The target is an AsnC/Lrp ligand-binding domain protein from Candidatus Verstraetearchaeota, with the sequence: MVQVLVLINAEKVSVLDIVSKLEKMPEVLDVFPTFGRFDVVAFFNAESRESVKDLVRRIAALDGVLKTETLVEL

The starting design is a 72-residue minibinder: SLKQVVARIARFLLRNGPNLEVDPDDGREDSPEQEVVDAAEAVLQLLFGPVSFDSFDEAQDALRSFLDDVDQ

A model of the two together, with the target as the first chain:
């Protein structure tokens, strides 16, 4: 398992829908809306380092996601 | 609880700080240290209101102090 933190910029009207969808992902540990430079913070346990790209792509594909910044444990 | 959520992420940031890998496909040019600062600010503001750190060391000190309080 590999821990991953994703900081998300999103359209404001989409933030709660994004949070709801992220909460249903099997990898999820914590998801919450925030404010300032980012709109959503999401924390995950990914199955492997190889699966992290797929995880981030699924997040980026959600309607209203504008940008992601991803921190992966080594 | 929100405090426990923030604590879990704070432990992640502190434990992995200098060794975190930033995903280059995000199109960001920030250093790993700046990304940790940004993450610490985003997470701690949920409990403490707007916070800003001038350095990686300041962010780590704040995360450590918060976790000391939680671990009582």
């Amino acid at each position: 398992m590999v821990q991953v933190l994703v900081l998300i910029n999103a359209e404001k009207v989409s933030v709660l829908d994004i949070v709801s969808k992220l909460e249903k992902m099997p990898e999820v540990l914590d998801v919450f809306p925030t404010f300032g430079r980012f709109d959503v913070v999401a924390f995950f346990n990914a199955e492997s380092r190889e699966s992290v790209k797929d995880l981030v792509r699924r997040i980026a594909a959600l309607d209203g996601v504008l940008k992601t910044e991803t921190l992966v444990e080594l | 609880s929100l405090k426990q959520v923030v604590a879990r992420i704070a432990r992640f940031l502190l434990r992995n700080g200098p060794n975190l890998e930033v995903d280059p496909d995000d199109g960001r040019e920030d250093s790993p240290e700046q990304e940790v600062v940004d993450a610490a600010e985003a997470v701690l503001q949920l409990l403490f209101g707007p916070v800003s750190f001038d350095s990686f060391d300041e962010a780590q000190d704040a995360l450590r102090s918060f976790l000391d309080d939680v671990d009582q």

The site lies mainly on the target's β-strands, where L5, F32, F43 and L71 offer a hydrophobic surface bordered by charged residues such as D30, R37, R49 and E69. The binder meets it with two helices and a short strand that pairs with the backbone of target T70 and V72. All structures and effects described here are computational predictions, evaluated at the interface, and none is a measurement.

## Mutant 1: N19→H and D30→N

The binder loop edits N19→H and D30→N leave computed binding about the same. H19 rests more fully against target L74, while N30 only grazes target R37 and E69. Elsewhere, binder D25 loses its salt bridge to target K53. The starting design remains the parent sequence, which is replaced only when a mutant improves on it.

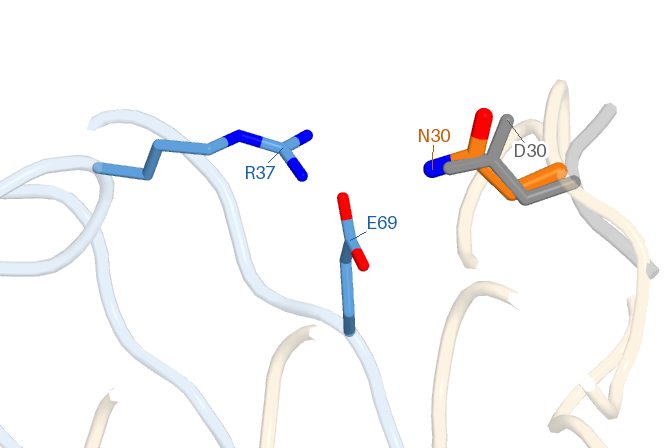
Binder D30→N near target R37 and E69, with the old side chain in gray, the new one in orange and target residues in blue. In every panel, a dashed line is a polar contact in that particular model; only those that persist from model to model count as bonds in the text.

## Mutant 2: V5→A and D25→S

With V5→A in helix 1 and D25→S in a loop, computed binding goes up. A5 keeps valine's contacts with target D30 and F32. S25 trades the salt bridge to target K53 for backbone hydrogen bonding with target T68, and binder D26 gains a salt bridge to target K67. Extended strand pairing may explain the gain, although neither edit is tested alone. Both enter the parent sequence.

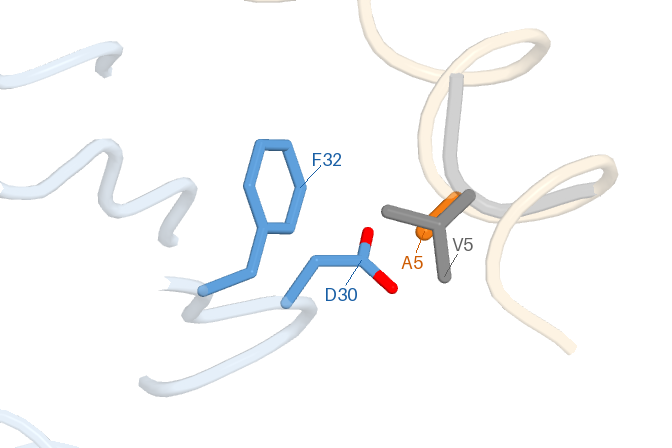
Binder V5→A beside target D30 and F32.

## Mutant 3: D38→S and Q45→L

D38→S and Q45→L, both in helix 2, make no clear difference to predicted binding. A hydrogen bond replaces the salt bridge to target R37, and L45 stays against target F35 but cannot supply glutamine's hydrogen bonds. New packing between binder L46 and target F35 may offset these losses.

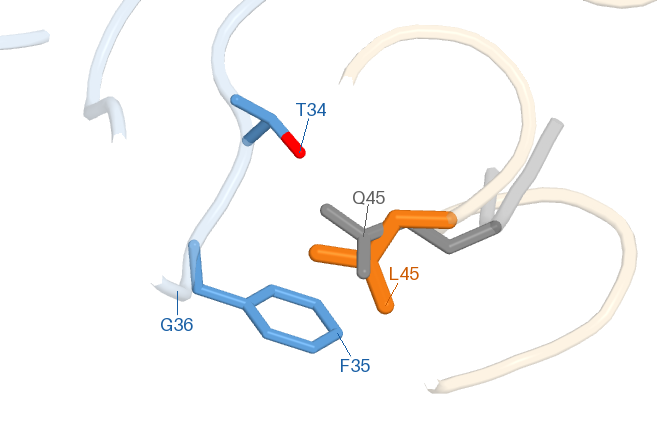
Binder Q45→L with target T34, F35 and G36.

## Mutant 4: L46→A

The helix 2 mutant L46→A is predicted to bind more tightly. Alanine still touches target F32 and adds a backbone hydrogen bond to target T34, which loses its bond to binder Q45. Binder V6 now reaches F32 too, suggesting that the smaller side chain lets the helices settle around this ring. The edit is carried forward.

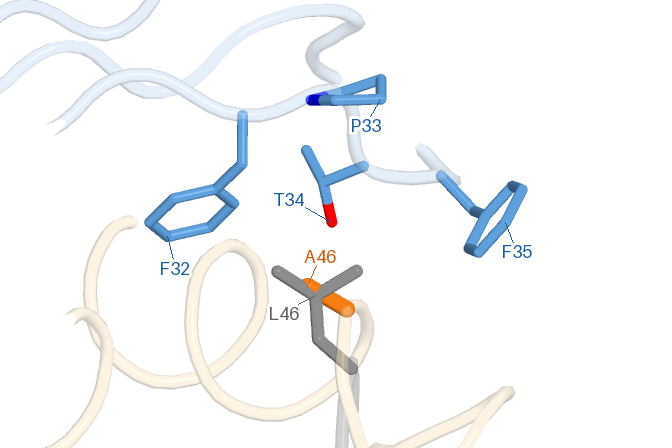
Binder L46→A alongside target F32 through F35.

## Mutant 5: A42→P

A42→P in helix 2 brings a predicted loss. The contacts do not explain it, since proline keeps the backbone hydrogen bond to target T34 and adds packing against target L7 and F38. Lacking an amide hydrogen, proline may disturb the helix enough to outweigh that packing.

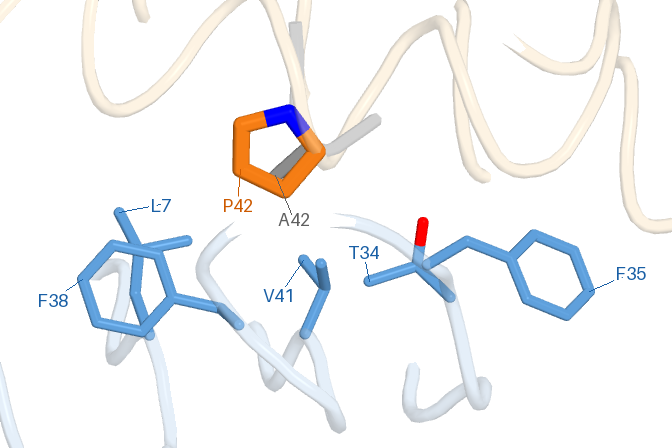
Binder A42→P among target L7, T34, F35, F38 and V41.

## Mutant 6: V22→A and V43→K

Computed binding falls sharply with V22→A in the strand and V43→K in helix 2. The mutant cannot be placed reliably on the target. In the parent sequence, V22 only brushes target T70, whereas V43 sits against target F32 and V41. Burying a charged lysine there is a plausible cause, though V22→A may contribute.

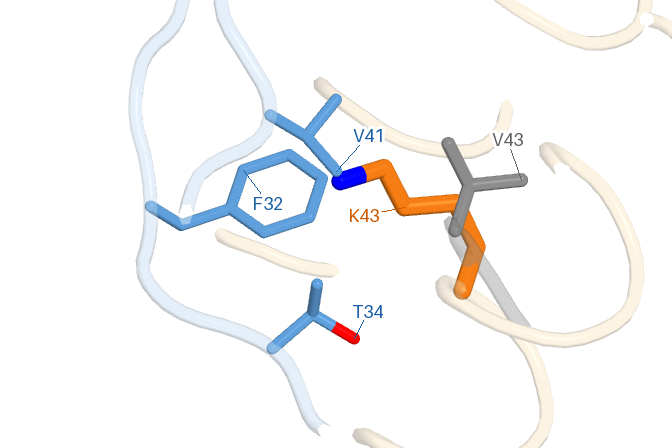
Binder V43→K, overlaid on the parent's pose, near target F32, T34 and V41.

## Mutant 7: F12→L and L13→R

Together, F12→L and L13→R in helix 1 give a large predicted loss. No dependable model of the complex emerges. The parent's F12 covers target Q3, L5, F43 and E73, a surface that leucine may not span. Binder L13 has little target contact, so arginine there might instead upset the binder's own packing.

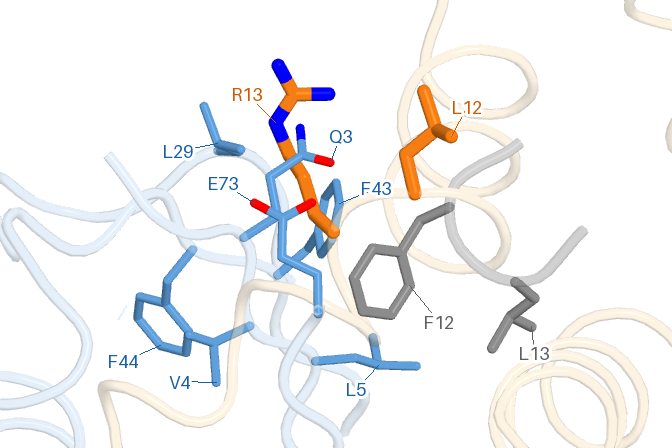
Binder F12→L and L13→R, superimposed on the parent's pose, near target Q3, L5, F43 and E73.

## Mutant 8: A5→I and N19→K

This mutant, with A5→I in helix 1 and N19→K in a loop, is predicted to bind more weakly. I5 meets target D30 and F32 as alanine did, K19 leans on target L74, and binder R15 loses its hydrogen bond to target Q3. Extra bulk at position 5 may shift the helix, which would agree with mutant 2, but lysine's share is unknown.

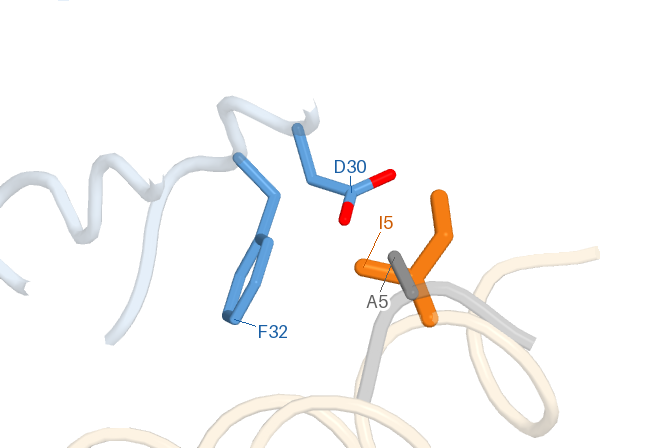
Binder A5→I beside target D30 and F32.

## Mutant 9: F12→Q

Computed binding goes down with F12→Q alone. Glutamine merely skims target Q3 and F43 and no longer packs against L5 or E73, and the bond from binder R15 to target Q3 disappears. This patch appears to favor a broad aromatic ring over a flexible polar side chain.

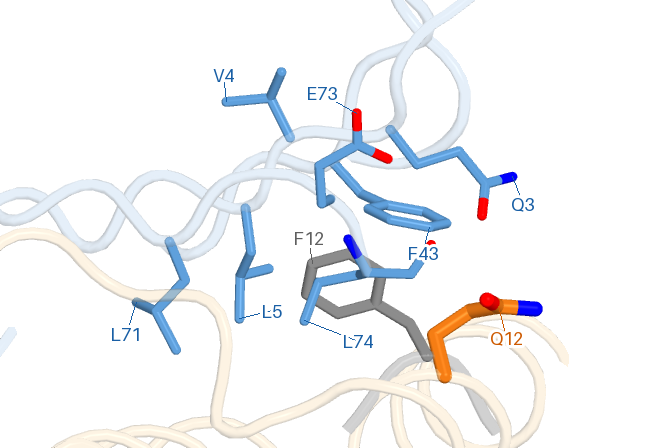
Binder F12→Q with nearby target residues including Q3, L5, F43 and E73.

## Mutant 10: L20→F and E35→D

Predicted binding holds roughly steady with L20→F in a loop and E35→D in helix 2. Both residues keep contact with target L71, and F20 also reaches target E73. However, D35 remains near the like charge of target E69, and binder D23 loses its backbone hydrogen bond to target T70.

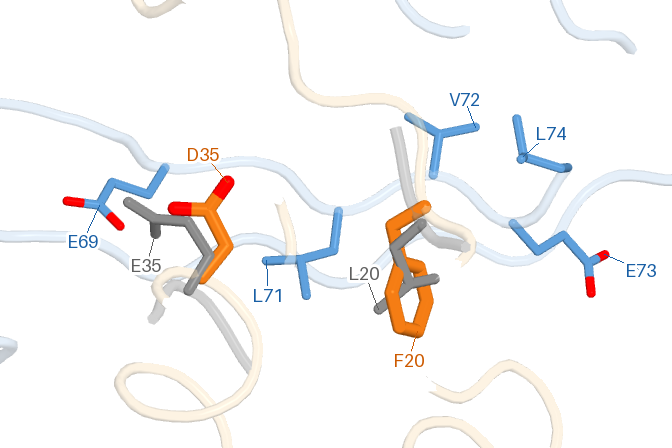
Binder L20→F and E35→D near target E69, L71 and E73.

## Mutant 11: L20→R and E35→A

L20→R with E35→A yields neither a clear predicted gain nor a loss. A35 removes a repulsion with target E69, but R20 largely leaves target L71. The binder strand also loses its backbone bonds to target T70 and V72 and its salt bridge to R49. The contacts do not readily explain why this costs so little.

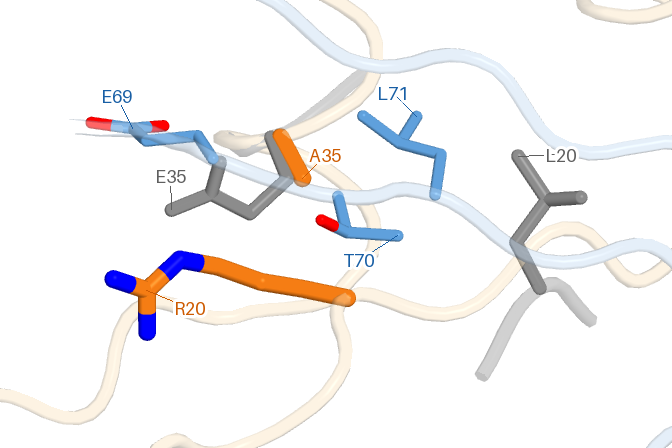
Binder L20→R and E35→A near target E69, T70 and L71, with the parent overlaid on the mutant's pose.

## Mutant 12: F12→W and V43→L

Combining F12→W and V43→L leaves computed binding essentially level. Tryptophan retains the aromatic packing, extends it to target V4 and L71, and hydrogen-bonds to target Q3 and E73. L43, meanwhile, loses most contact with target F32 and V41. The two effects may cancel.

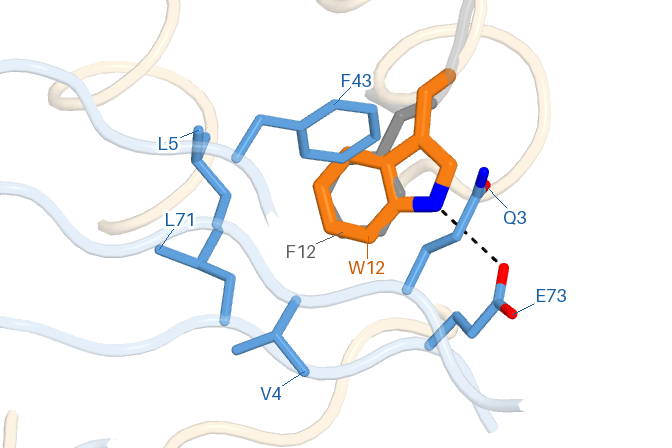
Binder F12→W among target Q3, V4, L5, F43, L71 and E73.

## Mutant 13: I9→Y

I9→Y in helix 1 is predicted to weaken binding greatly. Tyrosine keeps the contacts with target L5, F32 and F43, reaches V41 and hydrogen-bonds to the backbone of target D30. Yet binder V43 loses target V41, and binder A46 loses its bond to target T34. The larger ring probably crowds helix 2 away from the site.

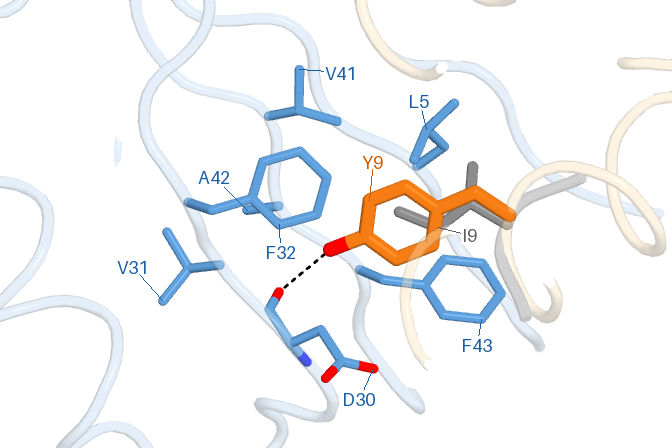
Binder I9→Y among target L5, D30, F32, V41 and F43.

## Mutant 14: E21→D

The strand edit E21→D has little effect on computed binding. The shorter acid preserves both the salt bridge to target R49 and the backbone bond to target V72. Its added packing against target V72 and L74 brings no evident benefit.

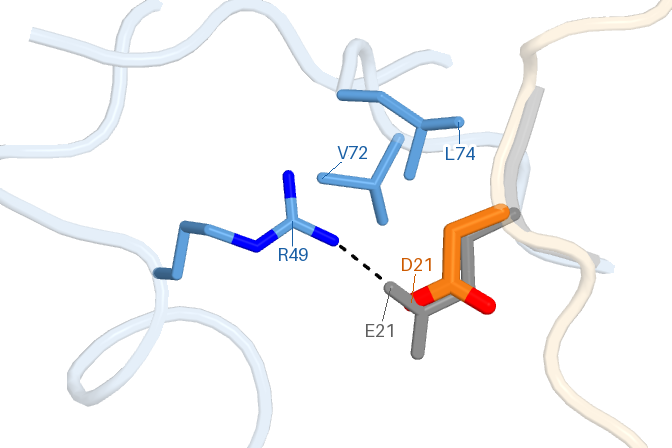
Binder E21→D with target R49, V72 and L74.

## Mutant 15: L20→W and D23→E

A predicted loss follows from L20→W and the strand edit D23→E. W20 spreads from target L71 onto V72 and E73, while E23 keeps its backbone bond to target T70 and adds packing there. Binder N16 loses contact with target E73, perhaps displaced by tryptophan, but the contacts offer no clear cause.

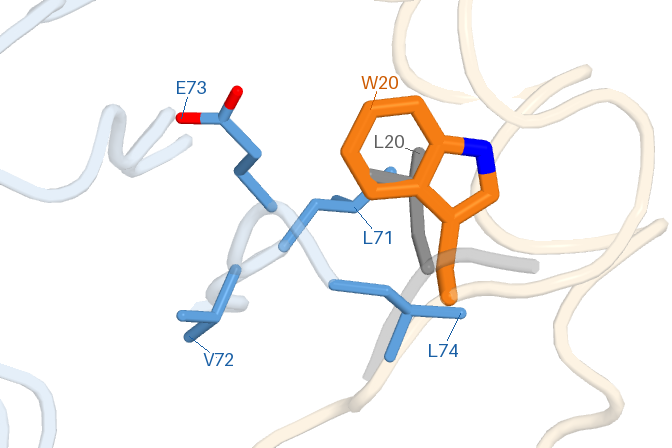
Binder L20→W along target L71 through L74.

## Mutant 16: D30→V and V43→I

With binder D30→V and V43→I, computed binding goes up markedly. V30 makes no lasting target contact, but the edit removes a negative charge near target E69. I43 keeps valine's β-branching and its contacts with target F32 and V41 while adding a carbon. Reduced repulsion, fuller packing or both could be responsible, although removing the same charge in mutant 1 brought no gain. Both edits join the parent sequence.

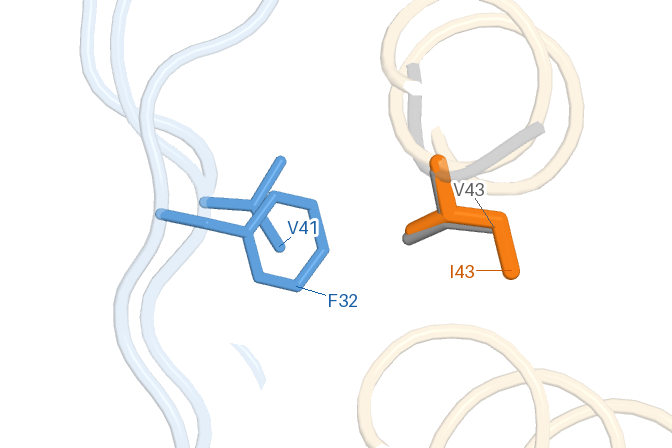
Binder V43→I beside target F32 and V41.

## Mutant 17: A5→S and F12→S

The mutant carrying A5→S and F12→S is predicted to bind far more weakly. S5 retains its packing and adds a hydrogen bond to target D30. S12 bonds to target Q3 and touches L74 but abandons L5 and F43. Loss of the ring is the likelier cause, given mutant 9, though the edits are not separated.

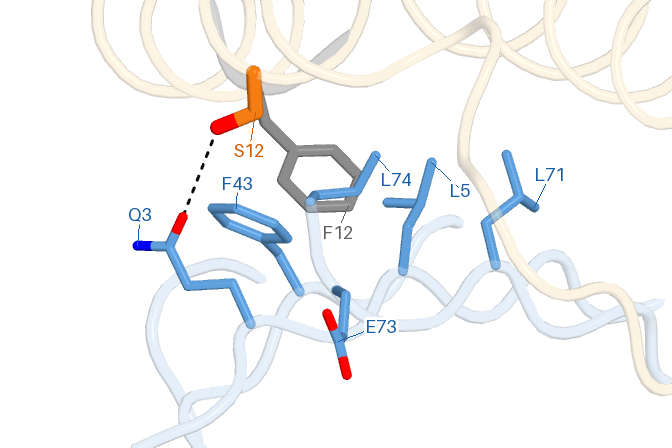
Binder F12→S near target Q3, L5, F43 and L74.

## The resulting design

The best design is mutant 16, which carries V5→A, D25→S, D30→V, V43→I and L46→A and is predicted to bind far more tightly than the start. Its sequence is: SLKQAVARIARFLLRNGPNLEVDPSDGREVSPEQEVVDAAEAILQALFGPVSFDSFDEAQDALRSFLDDVDQ

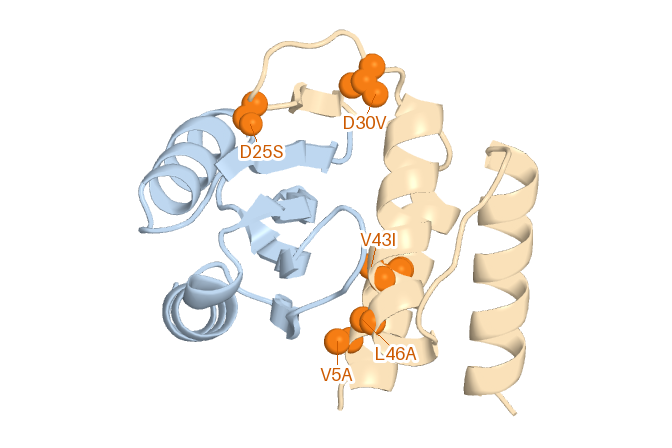
The final complex, with the target in pale blue, the binder in pale orange and side chains that differ from the start as orange spheres.

## What the target favors

The predictions favor closely fitted hydrophobic side chains over target L5, F32, V41 and F43: isoleucine at binder position 9, an aromatic ring at 12 and a β-branched residue at 43. Alanine suits positions 42 and 46, and probably 5. Along the edge, the best design pairs binder residues 21, 23 and 25 with the backbone of target V72, T70 and T68. Its acids at 21, 26 and 38 face target R49, K67 and R37, although several edge contacts can be lost at little predicted cost.

The models disfavor tyrosine at binder position 9, proline at 42 and non-aromatic polar residues at 12. Paired edits also caution, less firmly, against positive charge at 13 or 43 and tryptophan at 20. Added contacts alone do not ensure a predicted gain, particularly when a larger side chain costs its neighbors theirs.